Scientist: The target is LST7 from Saccharomyces cerevisiae, with this sequence: MSSTVISLAHFCDKHGPRIISVTQSAEKGTLGEELLVPDYPTESYCESCLLQFPEESTRSMRCFIEDVPFITTQYSSIRYQLLNSIIKRAFSEETMIYDNMPFIFFDDLRGLNLVIGFKLYDENARGNERRYCFILTVDSRSHDDSMKMLSEHWNFIIGGFDKMIAYIKNIHKSEFLGKNKTVENNLETLNNNAFIGSYLRANKSKFGRNLVSLTDDKFLFVRIHKWNSFLLHTVMNENKLP

The starting binder is an antibody Fv: VH: QITLKESGPTLVKPTQTLTLTCTFSGFSLSTSGVAVSWIRQPPGKALEWLASIYWNDDKYNNPSLKSRLTVTKDTSKNQVVLTMTNMDPVDTATYYCARLEDYTYFDSWGQGTLVTVSS VL: DIQMTQSPSSLSTSVGDRVTITCRASQGISSYLAWYQQKPGKAPKLLIYEASSLESGVASRFSGSGSGTDFTFTISSLQPEDVATYFCQQFYSYPRTFGQGTKLEIK

Folding the sequences together gives this model.
Amino acid sequence: MSSTVISLAHFCDKHGPRIISVTQSAEKGTLGEELLVPDYPTESYCESCLLQFPEESTRSMRCFIEDVPFITTQYSSIRYQLLNSIIKRAFSEETMIYDNMPFIFFDDLRGLNLVIGFKLYDENARGNERRYCFILTVDSRSHDDSMKMLSEHWNFIIGGFDKMIAYIKNIHKSEFLGKNKTVENNLETLNNNAFIGSYLRANKSKFGRNLVSLTDDKFLFVRIHKWNSFLLHTVMNENKLP
Amino acid sequence: QITLKESGPTLVKPTQTLTLTCTFSGFSLSTSGVAVSWIRQPPGKALEWLASIYWNDDKYNNPSLKSRLTVTKDTSKNQVVLTMTNMDPVDTATYYCARLEDYTYFDSWGQGTLVTVSS
Amino acid sequence: DIQMTQSPSSLSTSVGDRVTITCRASQGISSYLAWYQQKPGKAPKLLIYEASSLESGVASRFSGSGSGTDFTFTISSLQPEDVATYFCQQFYSYPRTFGQGTKLEIK
């Protein structure tokens, strides 16, 4: 039974620390169907907390690597109750630098956690920024086994999270610069109208935005799912690492 | 290796119902974002998407043909079936099945089967 | 429905020449466009996905560019085996729609 998971979390303006998605494996040779269905309806989540896939209504995705199913699903506080304390600690940790600096901590009940935080600019967000992190949680039967696995895969996991974070930041930067160039050009035309500039900012939604909106990449969570599934599979499969 | 193959009648009469089967290997419809789609091409004309069926049984039909099309799957047999009612000579075309991965484009195609609709 | 309009509808040119084919979408589709090659009597073959990404095993003389509504497909140096019809296809939304095709021939 695997207890290793990868989470994507953020600090929501409305909800505080919140997981967006959890990626985990099911037993080889099964379909992992029980992991696809959330325990509770997701209709009450705010936009920034939603896991969003293209052209569909479900909040889960499944792939198979060497007959092992990997499933990414929308967070539920009831289904993933043990992760709540992990994300609260991750976002309150004073050593967290939201720019590619990993850190680890151990939780007596939930095990070993490796965290890399990052930030994205969002004019709709408090302080004009949204804070995110990827978390690898190793919740094993053996404390020594968890430390051994993490130490053996440290550079691989960090490199993997760094690559996904760099991808997200790059496409967000492209989208952000495109939008701001258009707004900047309009404001230059109306440079003596502070009221009009304020009106334009007031008409932008105060609603939180998810990563799909921030990046204009409707396939973003598909990419995150497949990448996180790859990372988990490699960590769990000793034959993949020399 | 991914393969898809279309099978079914090559000649149907006007008003009859066409049933085509796509049998595939090298991938599974249990994978999210994967669909098998039907696309047709009248001789010398553009490709026209007909229908897609996804891993979770989500279905999309071309609105111009919506009431005529039914698509179903049997994941255990690696098969997808297209049923198209009230065939007309203008429906004469090569019919392809194709794989769509990750909600995107058609990355693997069957060889196609020509279906002629005539008296 | 998103209409895809290709230009030209046919093209005849010499081996070694640069070939340019354009595709216009009736609305913005970001970069969610693919290019296919279809040789006579054969199924389409994916060449380029996401506007500019070359599919594995496809020759480097093929390339694509563009975003939004205007897209370009280029063969840098035409080869005899490139005689085919080329199609663009949007995957921004359903229904998936194709351009009418560009038939490429050698003089």
């Amino acid at each position: 039974m695997s207890s290793t998971v990868i989470s994507l979390a953020h600090f929501c303006d409305k909800h505080g620390p919140r997981i967006i998605s959890v990626t985990q494996s099911a037993e080889k040779g099964t379909l992992g169907e029980e992991l696809l269905v959330p325990d509770y309806p997701t209709e009450s989540y705010c936009e920034s907390c939603l896991l969003q896939f293209p052209e569909e209504s479900t909040r889960s995705m499944r792939c198979f690597i060497e007959d092992v199913p990997f499933i990414t699903t929308q967070y539920s506080s009831i289904r993933y109750q043990l992760l709540n304390s992990i994300i609260k600690r991750a976002f309150s940790e004073e050593t967290m630098i939201y720019d590619n600096m990993p850190f680890i901590f151990f939780d007596d009940l939930r095990g070993l956690n490796l965290v890399i935080g990052f930030k994205l600019y969002d004019e709709n967000a408090r302080g004009n920024e949204r804070r995110y992190c990827f978390i690898l949680t190793v919740d094993s039967r053996s404390h020594d086994d968890s430390m051994k696995m993490l130490s053996e895969h440290w550079n691989f996991i960090i490199g993997g999270f760094d690559k996904m974070i760099a991808y997200i930041k790059n496409i967000h930067k492209s989208e952000f610069l495109g939008k701001n160039k258009t707004v900047e050009n309009n404001l230059e035309t109306l440079n003596n109208n502070a009221f009009i500039g304020s009106y334009l900012r007031a008409n932008k939604s105060k609603f939180g935005r998810n990563l799909v909106s921030l990046t204009d990449d409707k396939f973003l969570f598909v990419r995150i799912h497949k990448w996180n599934s790859f990372l988990l599979h490699t960590v769990m499969n000793e034959n993949k690492l020399p | 290796q991914i393969t898809l193959k279309e099978s079914g009648p090559t000649l149907v009469k006007p008003t009859q119902t066409l049933t085509l089967t796509c049998t595939f290997s090298g991938f599974s419809l249990s994978t999210s974002g994967v669909a098998v789609s039907w696309i047709r091409q009248p001789p010398g004309k553009a490709l026209e998407w007909l229908a897609s069926i996804y891993w979770n049984d989500d279905k999309y039909n071309n609105p111009s043909l919506k009431s005529r099309l039914t698509v179903t799957k049997d994941t255990s047999k690696n098969q997808v079936v297209l049923t198209m009612t009230n065939m007309d000579p203008v429906d004469t075309a090569t019919y392809y099945c194709a794989r769509l991965e990750d909600y995107t484009y058609f990355d693997s195609w069957g060889q196609g089967t020509l279906v002629t609709v005539s008296s | 429905d998103i209409q895809m309009t290709q230009s030209p509808s046919s093209l005849s040119t010499s081996v070694g020449d640069r070939v340019t084919i354009t595709c216009r979408a009736s609305q913005g589709i970001s970069s969610y466009l693919a290019w296919y090659q279809q040789k006579p009597g054969k199924a389409p073959k994916l060449l380029i996905y996401e506007a500019s990404s070359l599919e594995s095993g496809v020759a480097s003389r093929f390339s694509g560019s563009g975003s939004g509504t205007d897209f370009t497909f280029t063969i840098s140096s035409l080869q005899p085996e490139d005689v085919a019809t080329y199609f663009c296809q949007q995957f921004y939304s359903y229904p998936r729609t194709f351009g009418q095709g560009t038939k490429l021939e050698i003089k």

Where do they meet?

Colleague: Every structure here is predicted, and every outcome is inferred from those models, not measured. Numbering runs sequentially along each chain, without an antibody scheme.

VH S30, T31 and S32 lie along the target strand from M61 to F64. VH Y103 and T104 and VL Y32 and F91 gather around target F219. Charges pair up nearby: VH E101 and D102 with target K226, VL E50 with target R223, and VL R96 with E55 in a target loop.

Scientist: What happens with VH S32E and W55L plus VL E50Q and Y92M?

Colleague: That variant ranks far worse than the start. Originally, VH S32 hydrogen-bonds to the backbone of target R62, VH W55 rests against target L36, VL E50 pairs with target R223, and the VL Y92 backbone bonds to target K218. Afterward the binder has no reliable placement. Crowding the strand or losing the salt bridge could be responsible.

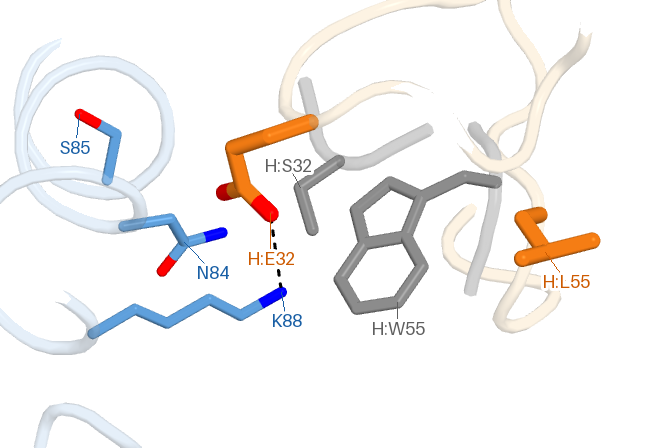
VH S32E and W55L near target N84, S85 and K88, with the old binder overlaid on the new pose, old side chains gray, new ones orange and target residues blue. In every panel, a dashed line is a polar contact in that particular model; the discussion ignores those that don't recur across predictions.

Scientist: And VH S30V, S32H and D102V with VL Y94T?

Colleague: It scores far below the start. The two serines sat along the target strand, VH D102 paired with target K226, and VL Y94 leaned on target E55. Valine cannot form that salt bridge, and histidine may be too bulky at VH 32, but the new pose is too uncertain to tell.

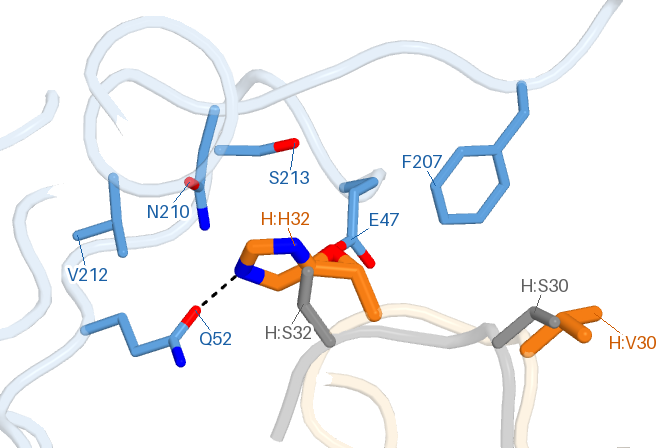
VH S32H and S30V, with the old binder overlaid on the new pose, near target E47, Q52, F207 and N210.

Scientist: What about VH N56D, D58S and Y103F?

Colleague: Together they are expected to hurt badly. VH N56 and D58 only grazed the target loop from E55 to T58, whereas VH Y103 nestled against target P54, E56, F219 and V222. Phenylalanine keeps the ring and drops the hydroxyl, but no dependable pose emerges to show whether that matters.

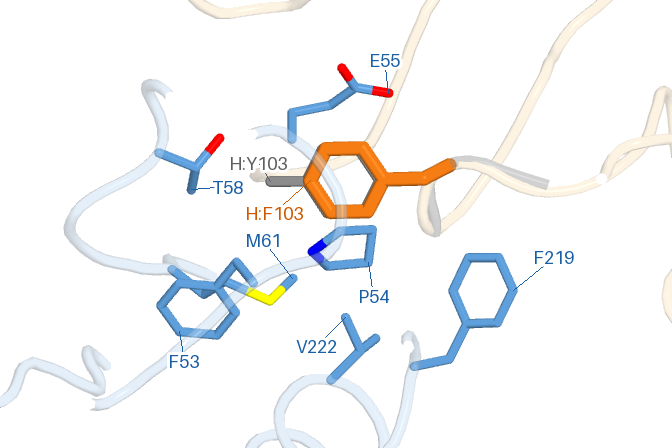
VH Y103F among target P54, E55, M61, F219 and V222.

Scientist: Suppose the changes are VH A35R, N56S and D58S.

Colleague: That also ranks far worse, and its placement is unresolved. VH A35 had no lasting target contact, and the other two were marginal. A long, charged arginine might disturb the antibody's own loop packing, though the contacts don't establish that.

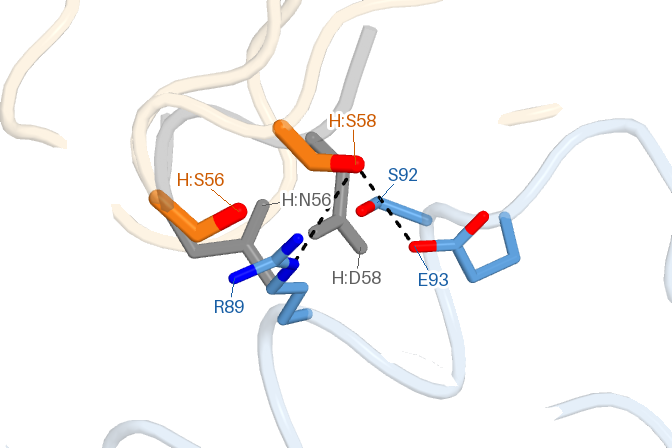
VH D58S and N56S, with the old binder overlaid on the new pose, near target R89, S92 and E93.

Scientist: How does VH N56D with D58N fare?

Colleague: It is predicted to be tolerated, ranking about level, so the start remains the working design. VH D56 hydrogen-bonds to target S57, where asparagine only brushed target T58, and VH 58 stays peripheral. An exposed hydrogen bond competes with water, which may be why it adds little.

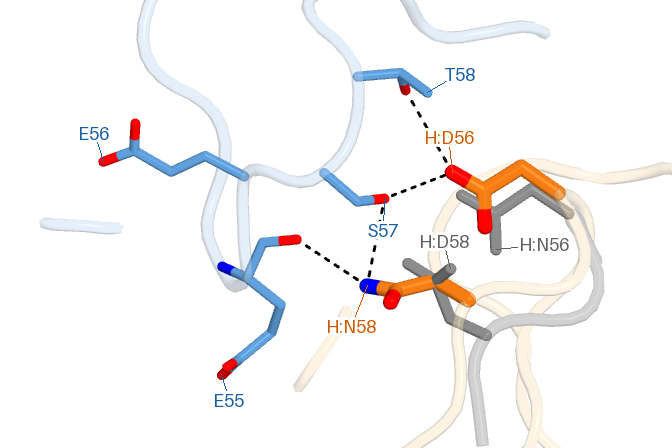
VH D58N and N56D beside target E55, E56, S57 and T58.

Scientist: What of VH S30L, A35S, N56D, D58S and N61Y?

Colleague: This variant ranks better and becomes the working design. VH L30 keeps the backbone bond to target R62 and offers target F64 a larger nonpolar surface, a plausible gain. VH 56 and 58 remain marginal, and VH 35 and 61 have no stable contact. Meanwhile VH E101 loses its salt bridge to target K226, and VH Y103 leaves target F219. No single change can take the credit, but carrying N56D and D58S here casts suspicion on the earlier Y103F.

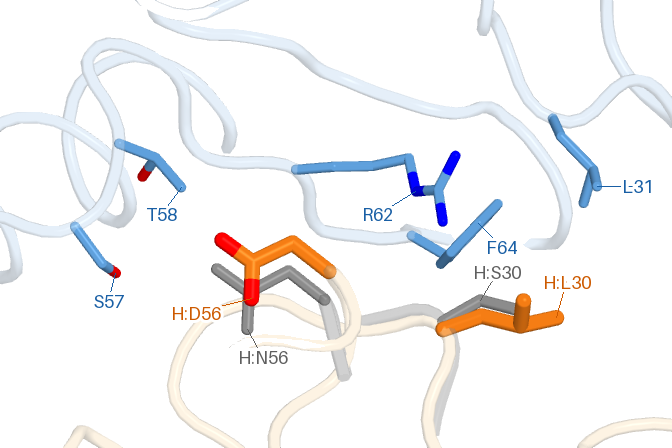
VH S30L and N56D with target L31, S57, T58, R62 and F64.

Scientist: What does VL Y32E do alone?

Colleague: It is predicted to be very damaging. The tyrosine lay against target K218 and F219 and hydrogen-bonded to the K218 backbone. With glutamate, no convincing pose remains. A nearby lysine might seem to invite an acid, but this position appears to need the ring, and target D216 and D217 could repel the charge.

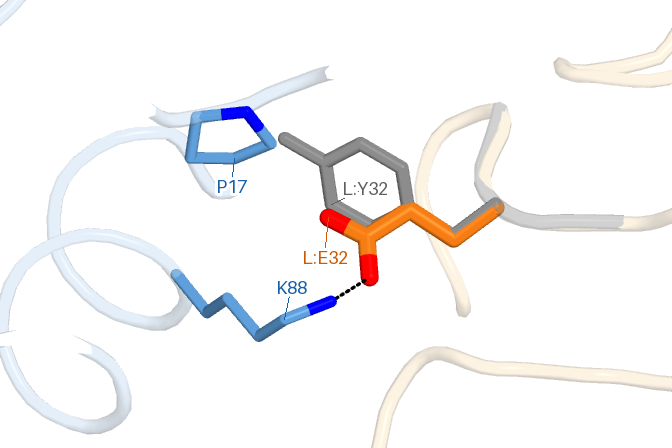
VL Y32E, with the old binder overlaid on the new pose, near target P17 and K88.

Scientist: And VH L30T, D57R and Y61N?

Colleague: That scores below the working design. VH T30 retains the contacts with target R62 and F64 and adds target L31, while VH 57 and 61 engage nothing steadily before or after. Threonine is less hydrophobic than leucine, but the contacts don't explain the drop.

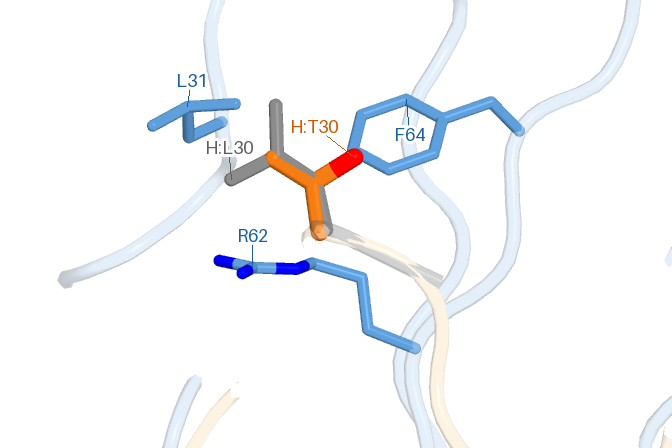
VH L30T beside target L31, R62 and F64.

Scientist: How about VH S37G, D57R and S108Y?

Colleague: The combination ranks far worse, with no trustworthy pose. None of the original residues held the target, so the effect may be indirect, perhaps through the shape of the binding loops.

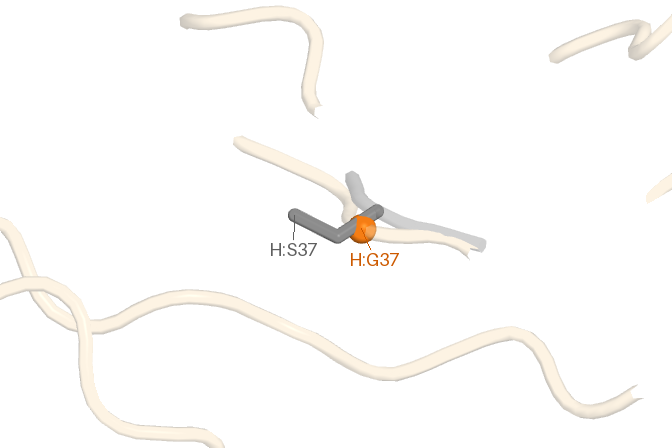
VH S37G, with the old binder overlaid on the new pose and no target residue close enough to draw.

Scientist: And just VH D57R and S108Y?

Colleague: The pair scores far below the working design too, so the glycine isn't needed for a large drop. Neither position contacts the target consistently. VH E101 regains its salt bridge to target K226 and VL Y94 loses contact with target E55, which hardly accounts for so large an effect.

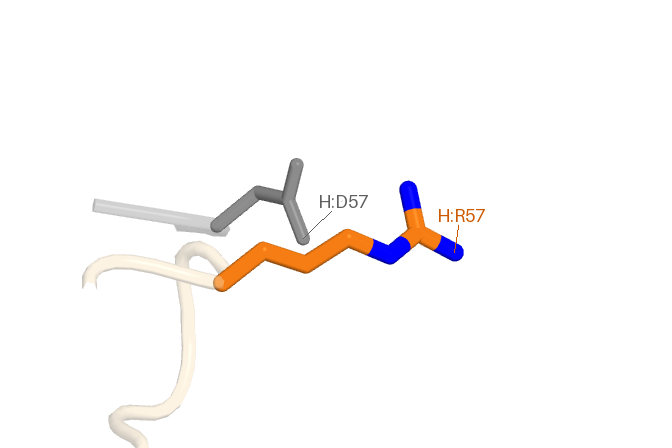
VH D57R, with no target residue close enough to draw.

Scientist: What comes of VH L30R, D57R and S58K?

Colleague: They rank about even with the working design, which stays. VH R30 preserves the contacts with target R62 and F64 and reaches target L31. VH K58 lies against target E55 and S57, hydrogen-bonding to the latter, while VH R57 finds no partner. The VH E101 salt bridge returns, but VH W55 loses target L36 and VL Y94 loses target E55, so gains and losses may cancel.

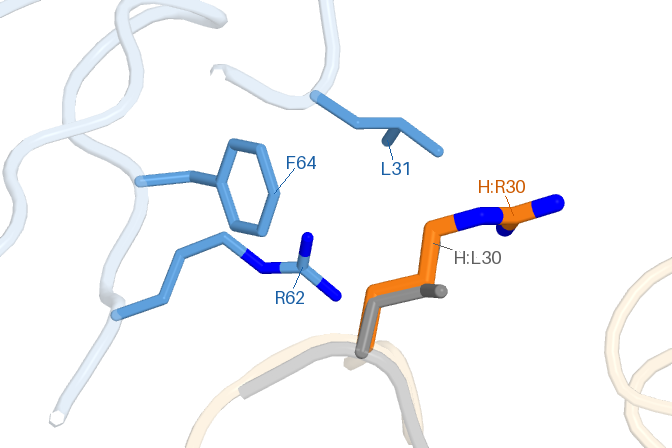
VH L30R beside target L31, R62 and F64.

Scientist: What if VH L30R and S58K come with VH E101Q?

Colleague: That is expected to help, and all three changes enter the working design. VH R30 again meets target L31, R62 and F64, its long stem presumably standing in for leucine. VH K58 only skims target E55 and E56, and VH Q101, like the glutamate before it, hardly reaches target K226. VH Y103 recovers target F219 and gains packing and a hydrogen bond with target S57. The advantage over the previous variant could come from adding E101Q, keeping VH D57, or both.

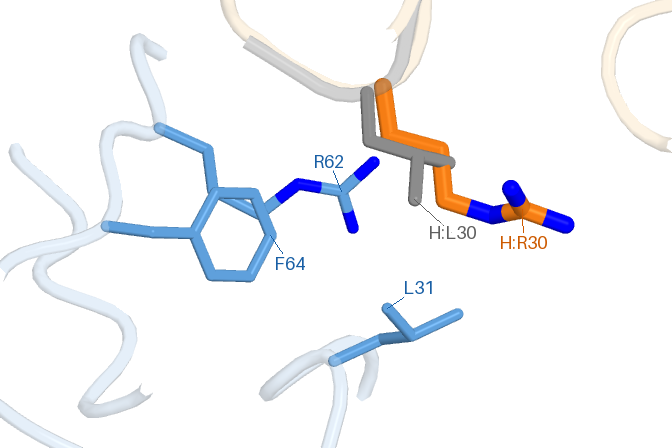
VH L30R with target L31, R62 and F64 around it.

Scientist: Consider VH D56E, K59T and Y60R with VL E55Q and Y94W.

Colleague: These are predicted to be tolerated without a gain, and none is kept. At target E55, VH R60 replaces tyrosine's packing and backbone bond with a salt bridge, and VL W94 swaps packing for a hydrogen bond. VH E56 loses the hold that aspartate has on target T58 in the working design, though VH K58 gains bonds to target S57 and T58. VH Y103 trades target S57 and F219 for M61, while VH 59 and VL 55 stay uninvolved. The exchanges seem to balance.

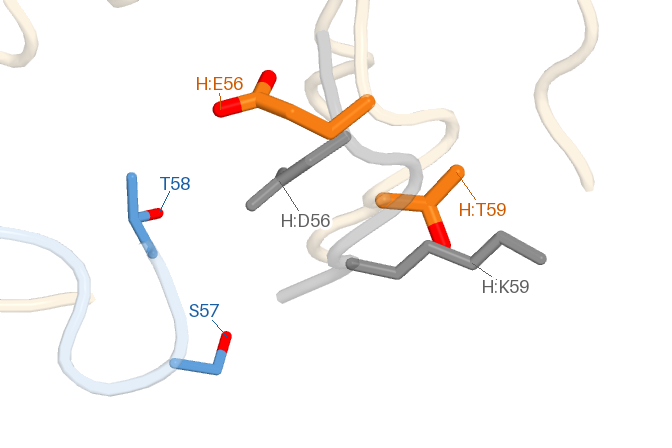
VH D56E and K59T near target S57 and T58.

Scientist: And VH S35A, Y60R and S108Y with VL S30N and Y94W?

Colleague: This set scores above the working design and replaces it. VH R60 again pairs with target E55, which gains a hydrogen bond from VH Y54, while VL W94 only brushes it. VL N30 bonds to the backbone of target D216, which the shorter serine scarcely reached. VH R30 exchanges target L31 for a salt bridge with target D67, and VH Y103 exchanges target S57 for M61 while keeping F219. VH 35 and 108 still lack steady contacts. The new polar pairings plausibly help, though no change is isolated, and VH S108Y is evidently acceptable in this company.

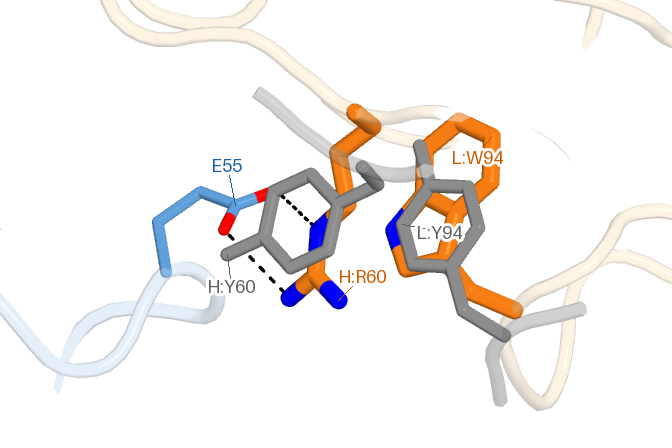
VH Y60R and VL Y94W around target E55.

Scientist: What about VH D102Q alone?

Colleague: It is expected to hurt severely. The aspartate sat against target V222 and K226 and formed a salt bridge with that lysine. With glutamine, the binder can't be placed with any certainty. Glutamine is neutral and longer, and with VH 101 already neutral, it removes the remaining acid facing target K226, the likely cause.

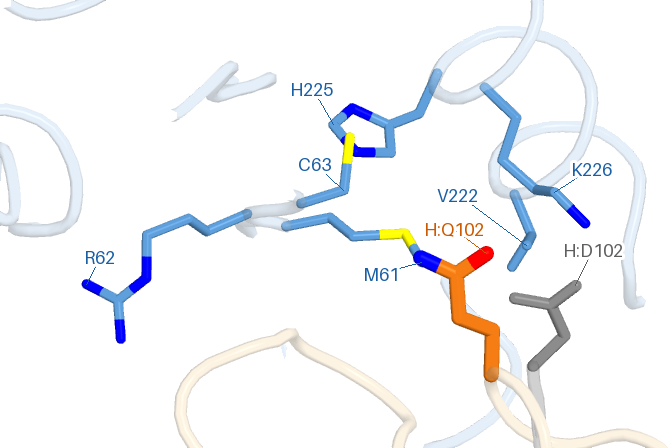
VH D102Q with target M61, R62, C63, V222, H225 and K226.

Scientist: Which design ranks best overall?

Colleague: The one carrying VH S30R, N56D, D58K, Y60R, N61Y, E101Q and S108Y with VL S30N and Y94W. It ranks far better than the start and has a confidently predicted interface: VH: QITLKESGPTLVKPTQTLTLTCTFSGFSLRTSGVAVSWIRQPPGKALEWLASIYWDDKKRYNPSLKSRLTVTKDTSKNQVVLTMTNMDPVDTATYYCARLQDYTYFDYWGQGTLVTVSS VL: DIQMTQSPSSLSTSVGDRVTITCRASQGINSYLAWYQQKPGKAPKLLIYEASSLESGVASRFSGSGSGTDFTFTISSLQPEDVATYFCQQFYSWPRTFGQGTKLEIK

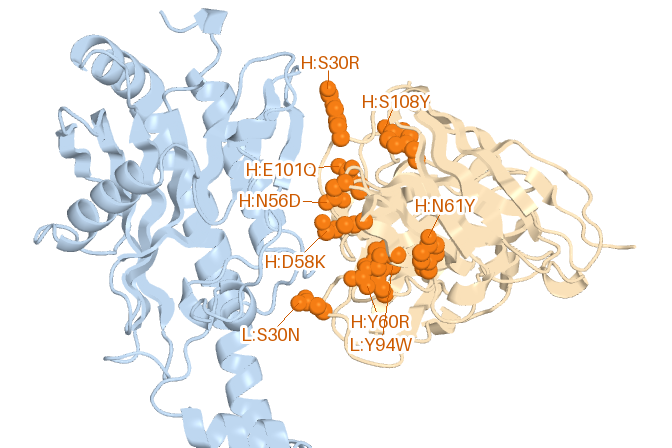
The whole final complex, with the target pale blue, the binder pale orange and side chains that differ from the start as orange spheres.

Scientist: So what does this target want from a binder?

Colleague: The predictions favor aspartate at VH 102 facing target K226, and tyrosine at VL 32 against target K218 and F219. Single changes support both. They also favor keeping VH Y103, VH T104 and VL F91 around target F219, a small serine at VH 32 along the target strand, and an acid at VL 50 for target R223, though that rests on contacts and grouped changes.

At the edges, the best model has arginine at VH 30 for target F64 and D67, arginine at VH 60 and tyrosine at VH 54 for target E55, and asparagine at VL 30 for the backbone of target D216. VH 56 and 58 accept several polar residues. The predictions argue against neutralizing VH 102 or putting an acid at VL 32 and, less certainly, against enlarging VH 32 or placing arginine at VH 57, which appears in no improved variant.